The starting design was a 70-residue, four-helix minibinder against a YchJ-like middle NTF2-like domain-containing protein from Myxococcota. All structures and binding effects described here were computed, and none was measured.

Target sequence: MRSPNAPCPCGSGRKFKRCCRRLHQGTPAADPEALMRSRYSAYAVGAVEYLLDTTDPEGPQHRDDRAAWAEEIRRFSTLTRFQKLEVREVGPIVDDRAEVLFFAKLSREGQDVSFAERSVFVRRDGRWFYVSGEHVAPDHAGP

Starting design: SREAFDRLLLRLGRRFNQLRRQGKSYDQAKKILLEEVKEKEGEAPYAILKKAFSDGEFYIFIHKAAALEQ

This is the structural model for those sequences.
């Protein structure tokens, strides 16, 4: 368990307690970038219900088998080292929709499993949800 | 080998994405892919894929497969 005073996994430079933890505990994300960062942190700390609850229930990433969905996320969270999040582009909000391009530096059992994604977010009744991701070639300036 | 492991999962990620484009739900595509691999490729590839789904690693290969198709 990461200390509440540790840096937030999202890379904001703020303490976890004063950054994404507030969103995990009920503060709505103010914009798509905040939601994206909070979801990355949720994976890193195992806040599984937050991930399910912030996925668009009408979108293609919704899964009917909630128990399997939650367990697969939990195992991903526990088996993966979340090393760095890099927000590379924040698109404009147009008609309650926005895109964010990010790169996630990840490892599993010492293997590099990093990837990049252009994620789509929608706002419904004043709340932002993750819809889906368009996959992009990873940026390989590797170690 | 790790290279063989990655190549297998990348190829299976491409097949998964194809099933999704055909309109299968995530869970339908998962079931179909697991059955195809068990029947056509054997127990070792099947076990690898099953574990990759259960521990969430397969999501990474779904992403990588889609990116390489660009």
């Amino acid at each position: 368990m990461r200390s509440p005073n540790a840096p937030c996994p999202c890379g904001s430079g703020r303490k976890f307690k004063r950054c994404c933890r507030r969103l995990h505990q009920g503060t709505p994300a103010a914009d798509p970038e905040a939601l994206m960062r909070s979801r990355y942190s949720a994976y890193a700390v195992g806040a599984v219900e937050y991930l399910l609850d912030t996925t668009d229930p009408e979108g293609p990433q919704h899964r009917d088998d909630r128990a399997a969905w939650a367990e697969e996320i939990r195992r991903f969270s526990t088996l993966t080292r979340f090393q760095k999040l890099e927000v590379r582009e924040v698109g404009p909000i147009v008609d309650d929709r926005a895109e964010v391009l990010f790169f996630a530096k990840l490892s599993r059992e010492g293997q590099d499993v990093s990837f990049a994604e252009r994620s789509v977010f929608v706002r419904r009744d004043g709340r932002w949800f993750y819809v889906s991701g368009e996959h992009v070639a990873p940026d390989h300036a590797g170690p | 080998s790790r290279e063989a492991f990655d190549r297998l999962l990348l190829r299976l990620g491409r097949r998964f994405n194809q099933l999704r484009r055909q309109g299968k739900s995530y869970d339908q595509a998962k079931k179909i892919l697991l059955e195809e691999v068990k029947e056509k490729e054997g127990e070792a590839p099947y076990a690898i894929l099953k574990k990759a789904f259960s521990d969430g690693e397969f999501y990474i290969f779904i992403h990588k497969a889609a990116a390489l198709e660009q």

The binder's second helix met a charged patch, with Y26 and D27 engaging target R63 and K30 pairing with target E72. At the end of helix 3, binder S54 and D55 made backbone hydrogen bonds to the target helix bearing R75 and F76. Helix 4 set I60 against target F76 and V113, while binder H63, A67 and the terminal Q70 gathered around target H135. From helix 1, R2 touched target Q111 and R20 hydrogen-bonded to the backbone of target P60. Each variant was made from, and compared with, the best design so far, called the incumbent.

## D27E

D27E, in helix 2, was predicted to bind far worse. The aspartate had formed a salt bridge with target R63, and the variant could not be placed reliably on the target. Glutamate keeps the charge but adds a methylene, which suggests that the pairing depended on reach as well as charge.

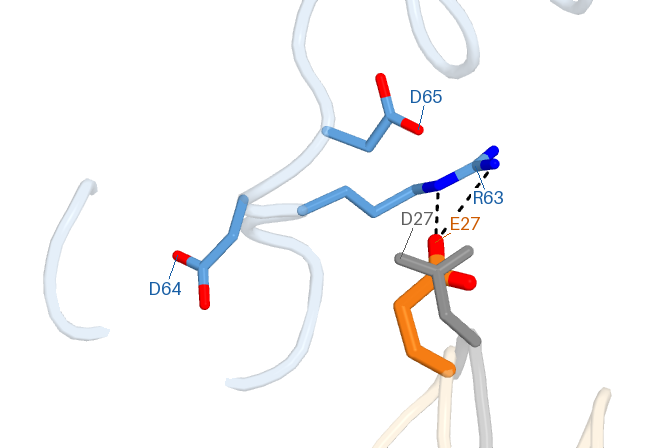
D27E beside target R63, D64 and D65, with the old side chain gray, the new one orange and target residues blue. The close-ups each come from a single predicted structure, whose polar contacts are dashed; a bond that most other predictions lack is treated as absent in the text.

## D27W

With D27W, predicted affinity decreased sharply. Tryptophan can stack against an arginine, but it cannot replace the salt bridge to target R63, and no dependable binding mode emerged. Lost charge and added bulk may both have mattered.

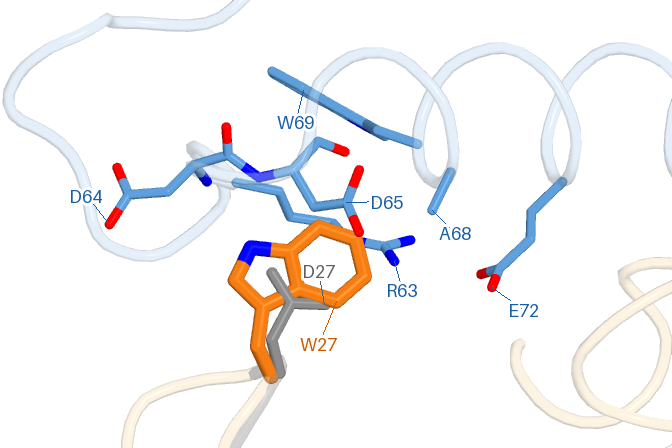
D27W laid onto the incumbent's pose, near target R63, D65, W69 and E72.

## Y26D

The neighboring edit Y26D was predicted to diminish binding greatly. The tyrosine had rested against target R63, and with aspartate the binder's position became uncertain. An acid might seem a natural partner for arginine, but the broad aromatic surface was apparently worth more here than another negative charge.

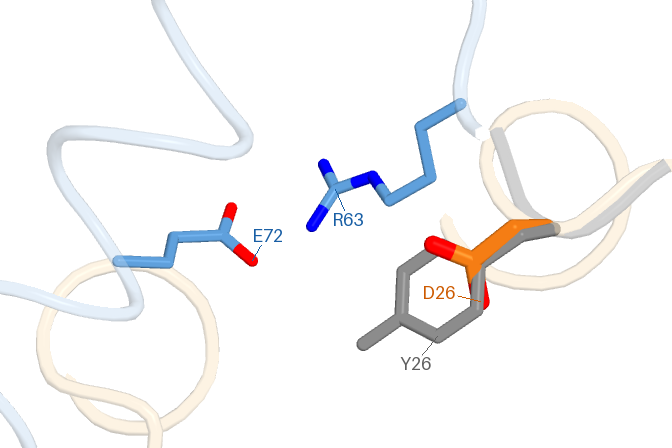
Y26D superimposed on the incumbent's pose, with target R63 and E72.

## K30W

Predicted binding was much reduced by K30W, one turn further along helix 2. The lysine had sat near the like charge of target R63 while forming a salt bridge with target E72. Tryptophan removed both repulsion and attraction and left no well-defined complex, so the bridge may have outweighed the repulsion, or the ring may have been too large.

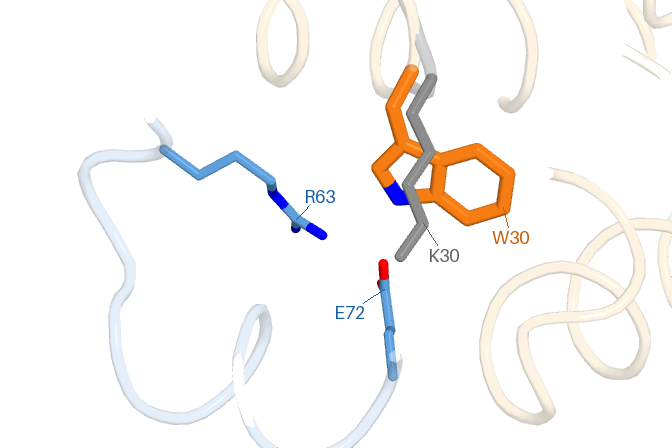
K30W with target R63 and E72.

## Q70E

Q70E, at the binder's C-terminus, was predicted to bind worse. Glutamine had hydrogen-bonded to the backbone of target H135, whereas the variant had no trustworthy placement. A glutamate side chain cannot donate a hydrogen bond and would add negative charge near target E134, either of which could account for the loss.

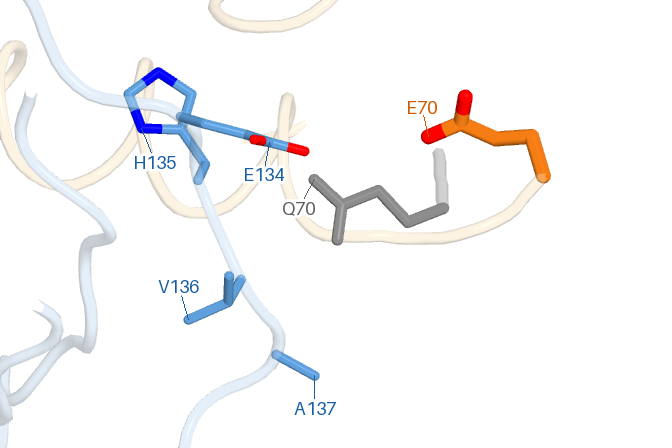
Q70E laid onto the incumbent's pose, alongside target E134, H135, V136 and A137.

## I62S

After I62S, in helix 4, predicted binding was essentially unchanged. Neither isoleucine nor serine kept a lasting contact with the target, which probably explains why a small polar group could replace a hydrophobic one. The edit was not carried forward.

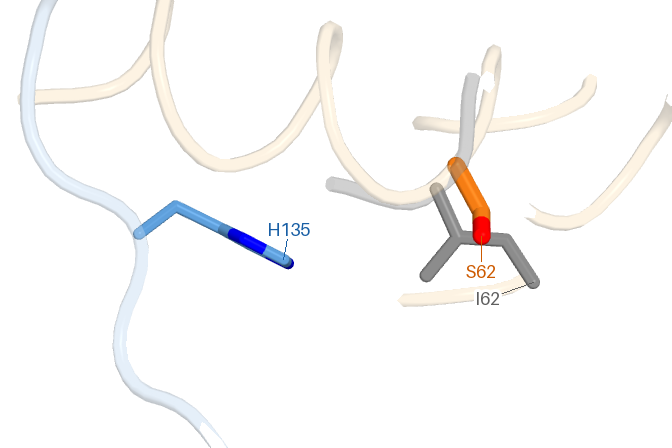
I62S with target H135.

## A67T

Predicted affinity decreased with A67T, late in helix 4. Alanine had fitted against target H135, and the threonine variant did not settle into a clear position. Its branched side chain may have crowded the histidine, and threonine is also less suited to a helix.

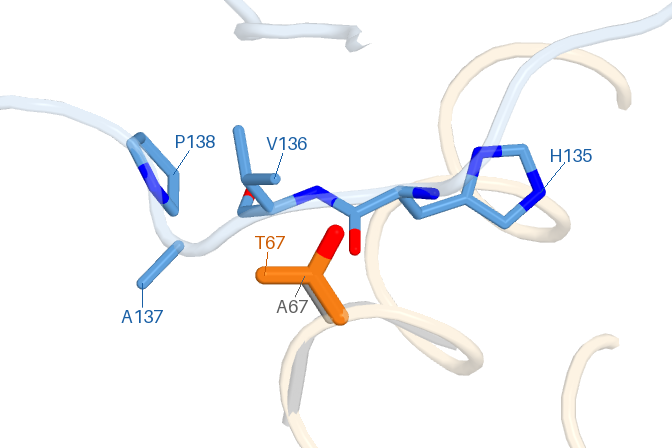
A67T overlaid on the incumbent's pose, near target H135, V136, A137 and P138.

## I60Y

The helix 4 variant I60Y was predicted to bind far worse. Isoleucine had made hydrophobic contact with target F76 and V113, while tyrosine gave no reliable arrangement of the two proteins. A rigid ring with a polar tip was probably a poor match for this nonpolar patch.

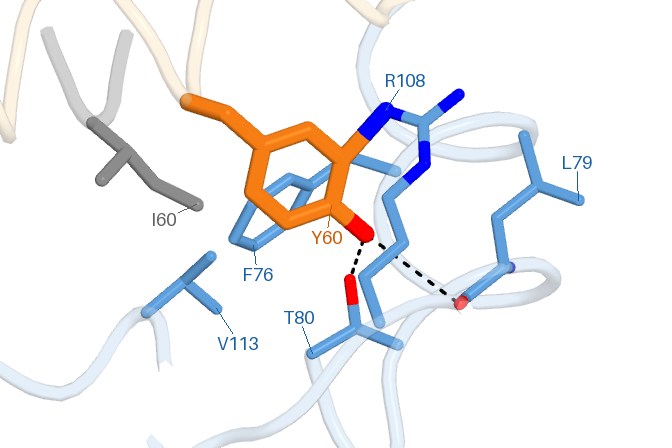
I60Y among target F76, L79, T80, R108 and V113.

## F53H

F53H, in helix 3, greatly reduced predicted binding. The phenylalanine had only grazed target E72, yet with histidine the binding mode was unresolved. The contacts do not explain so large an effect, though the hydrophobic ring may have supported the binder's own fold.

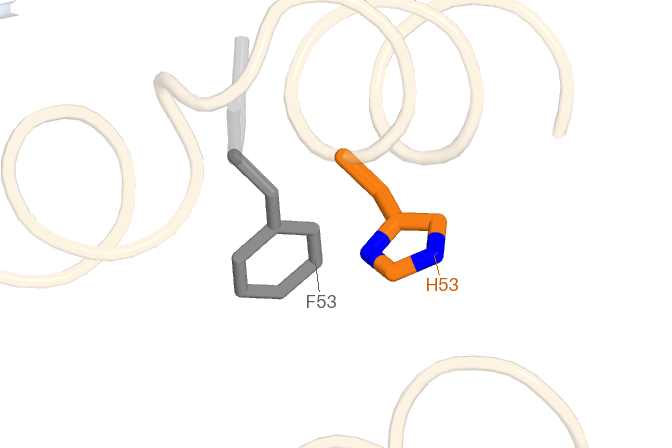
F53H, with no target residue close enough to be drawn.

## D27Q

A large decrease in predicted affinity followed D27Q. The neutral amide could not preserve the salt bridge to target R63, and the variant's placement was uncertain. Taken with the glutamate and tryptophan variants, this suggests that the position needed a side chain both short and acidic.

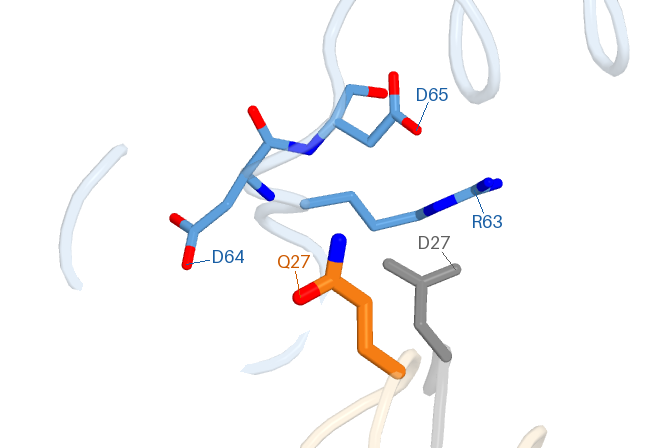
D27Q near target R63, D64 and D65.

## H63G

H63G, in helix 4, was predicted to boost binding greatly, and the variant replaced the starting design as the incumbent. The binder's histidine had leaned on target H135 and hydrogen-bonded to it, whereas glycine hardly reached that residue. A backbone hydrogen bond from binder D55 to target R108 also disappeared.

These losses do not explain the gain, and glycine usually destabilizes a helix. One possibility is that the histidine was too bulky for its place, so that removing it let helix 4 sit more comfortably. A side chain can make plausible contacts and still cost more than it contributes.

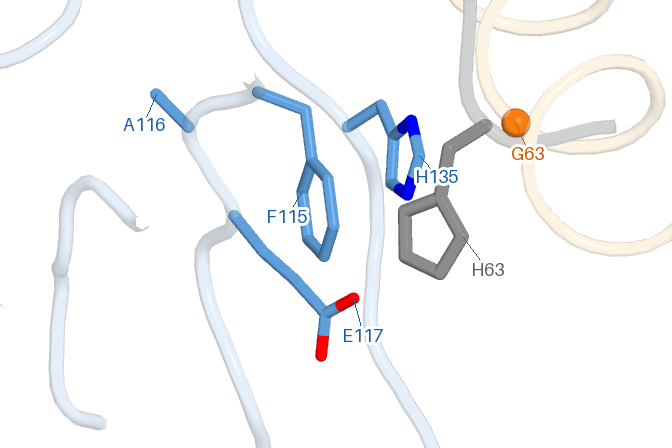
H63G with target F115, A116, E117 and H135.

## Y59Q

Adding Y59Q improved predicted binding, and the edit was carried forward with H63G. The tyrosine, a turn earlier in helix 4, had hydrogen-bonded to target E117, while glutamine made no persistent contact. Again the contacts leave the gain unexplained, although shedding a second ring from this face of the helix may have eased the fit.

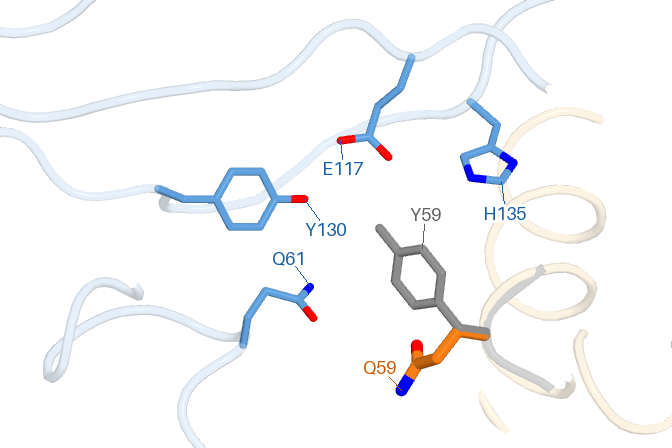
Y59Q with target Q61, E117, Y130 and H135.

## I60V

I60V was predicted to bind far worse than the new incumbent. Valine, one carbon smaller, still touched target V113 but lost target F76. Over in helix 2, binder D27 lost a hydrogen bond to the backbone of target D65, along with its close approach to that residue's negative charge. The shorter side chain probably could not span the hydrophobic patch, and the distant changes hint at a shift in how the binder sat.

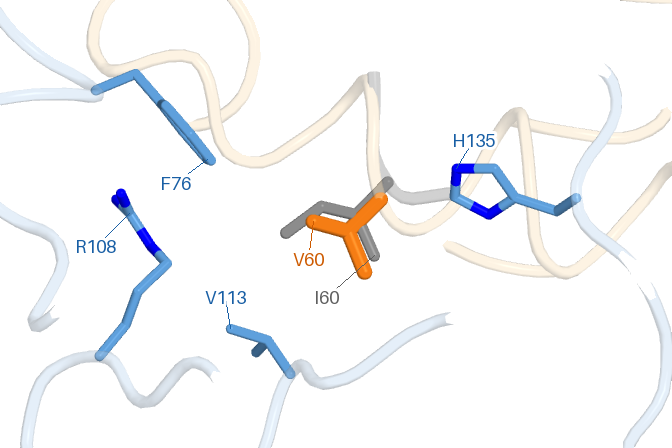
I60V among target F76, R108, V113 and H135.

## G56I

Predicted binding was strongly reduced by G56I, in the turn between helices 3 and 4. Glycine had just brushed target E72 and F76, and isoleucine left the complex poorly defined. There may have been little room for a side chain so near the backbone hydrogen bond between binder D55 and target F76.

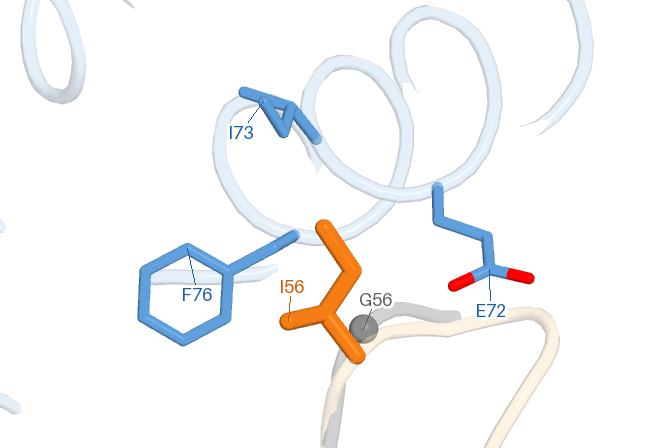
G56I beside target E72, I73 and F76.

## G56M

G56M was also predicted to diminish binding severely. Glycine's light contact with target E72 and F76 gave way to an uncertain placement. Methionine is flexible and unbranched, so branching alone was unlikely to have been the trouble with isoleucine.

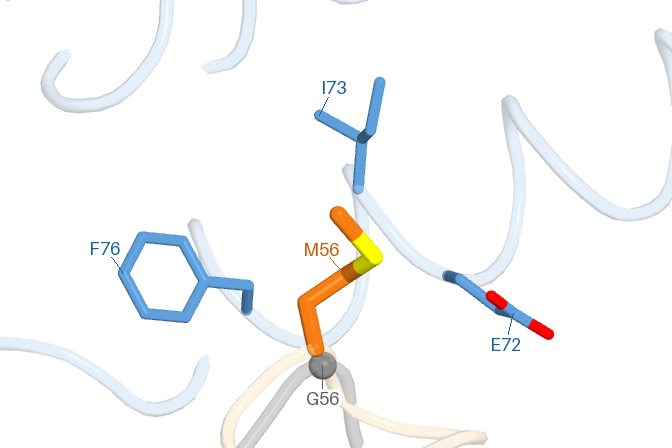
G56M beside target E72, I73 and F76.

## G56V

With G56V, predicted affinity decreased steeply. Even this smaller replacement yielded no reliable fit where glycine had skirted target E72 and F76. All three results fit a turn that needed glycine's tiny size or its backbone freedom, although alanine and serine were not tried.

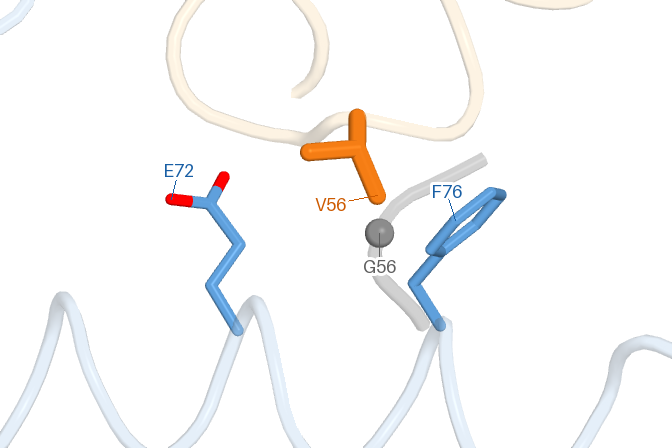
G56V beside target E72 and F76.

## I60D

The I60D variant was predicted to bind much worse. Isoleucine's contacts with target F76 and V113 were replaced by no clear binding mode. Burying a carboxylate against nonpolar side chains strips it of water without offering a partner, a likely reason for the loss.

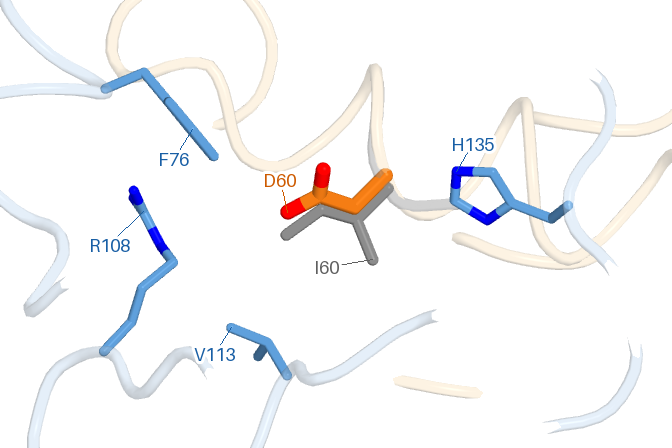
I60D laid onto the incumbent's pose, among target F76, R108, V113 and H135.

## I60L

Predicted affinity increased with I60L, and the edit was kept. Leucine retained the contacts with target F76 and V113 and also reached target F115. It matches isoleucine in size but branches one carbon further from the backbone, which probably let it cover the patch more fully.

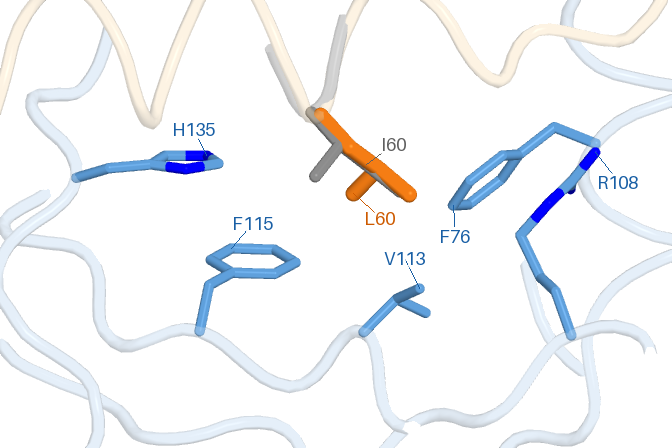
I60L among target F76, R108, V113, F115 and H135.

## The final design and what the target favored

The best design of the series carried Y59Q, I60L and H63G. It was predicted to bind far better than the start, and its interface was modelled with confidence.

Final design: SREAFDRLLLRLGRRFNQLRRQGKSYDQAKKILLEEVKEKEGEAPYAILKKAFSDGEFQLFIGKAAALEQ

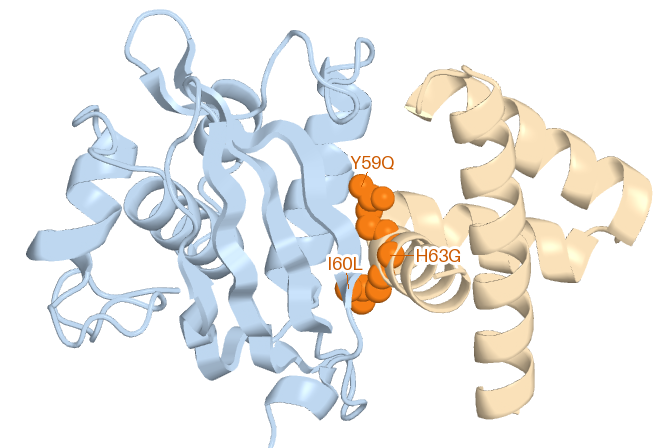
The whole final complex, with the target pale blue, the binder pale orange and the side chains that differ from the start as orange spheres.

At the hydrophobic patch of target F76, V113 and F115, the predictions favored leucine at binder position 60, followed by isoleucine, with shorter, aromatic or charged replacements far behind. At the charged patch they favored an aromatic Y26 and a short, acidic D27 against target R63, and a positive K30 opposite target E72. Binder R20, S54, D55 and E57 also contacted the target in the final model, D55 through a salt bridge to target R75 among other contacts, but these positions were never varied.

Along helix 4, the predictions favored less bulk, with glutamine over tyrosine at 59, glycine over histidine at 63 and alanine over threonine at 67. At binder position 70, which finally hydrogen-bonded to target E134, they preferred a neutral amide to an acid. They argued against placing a bulky side chain at binder G56, exchanging binder F53 for histidine, or keeping a large residue merely because it made a hydrogen bond.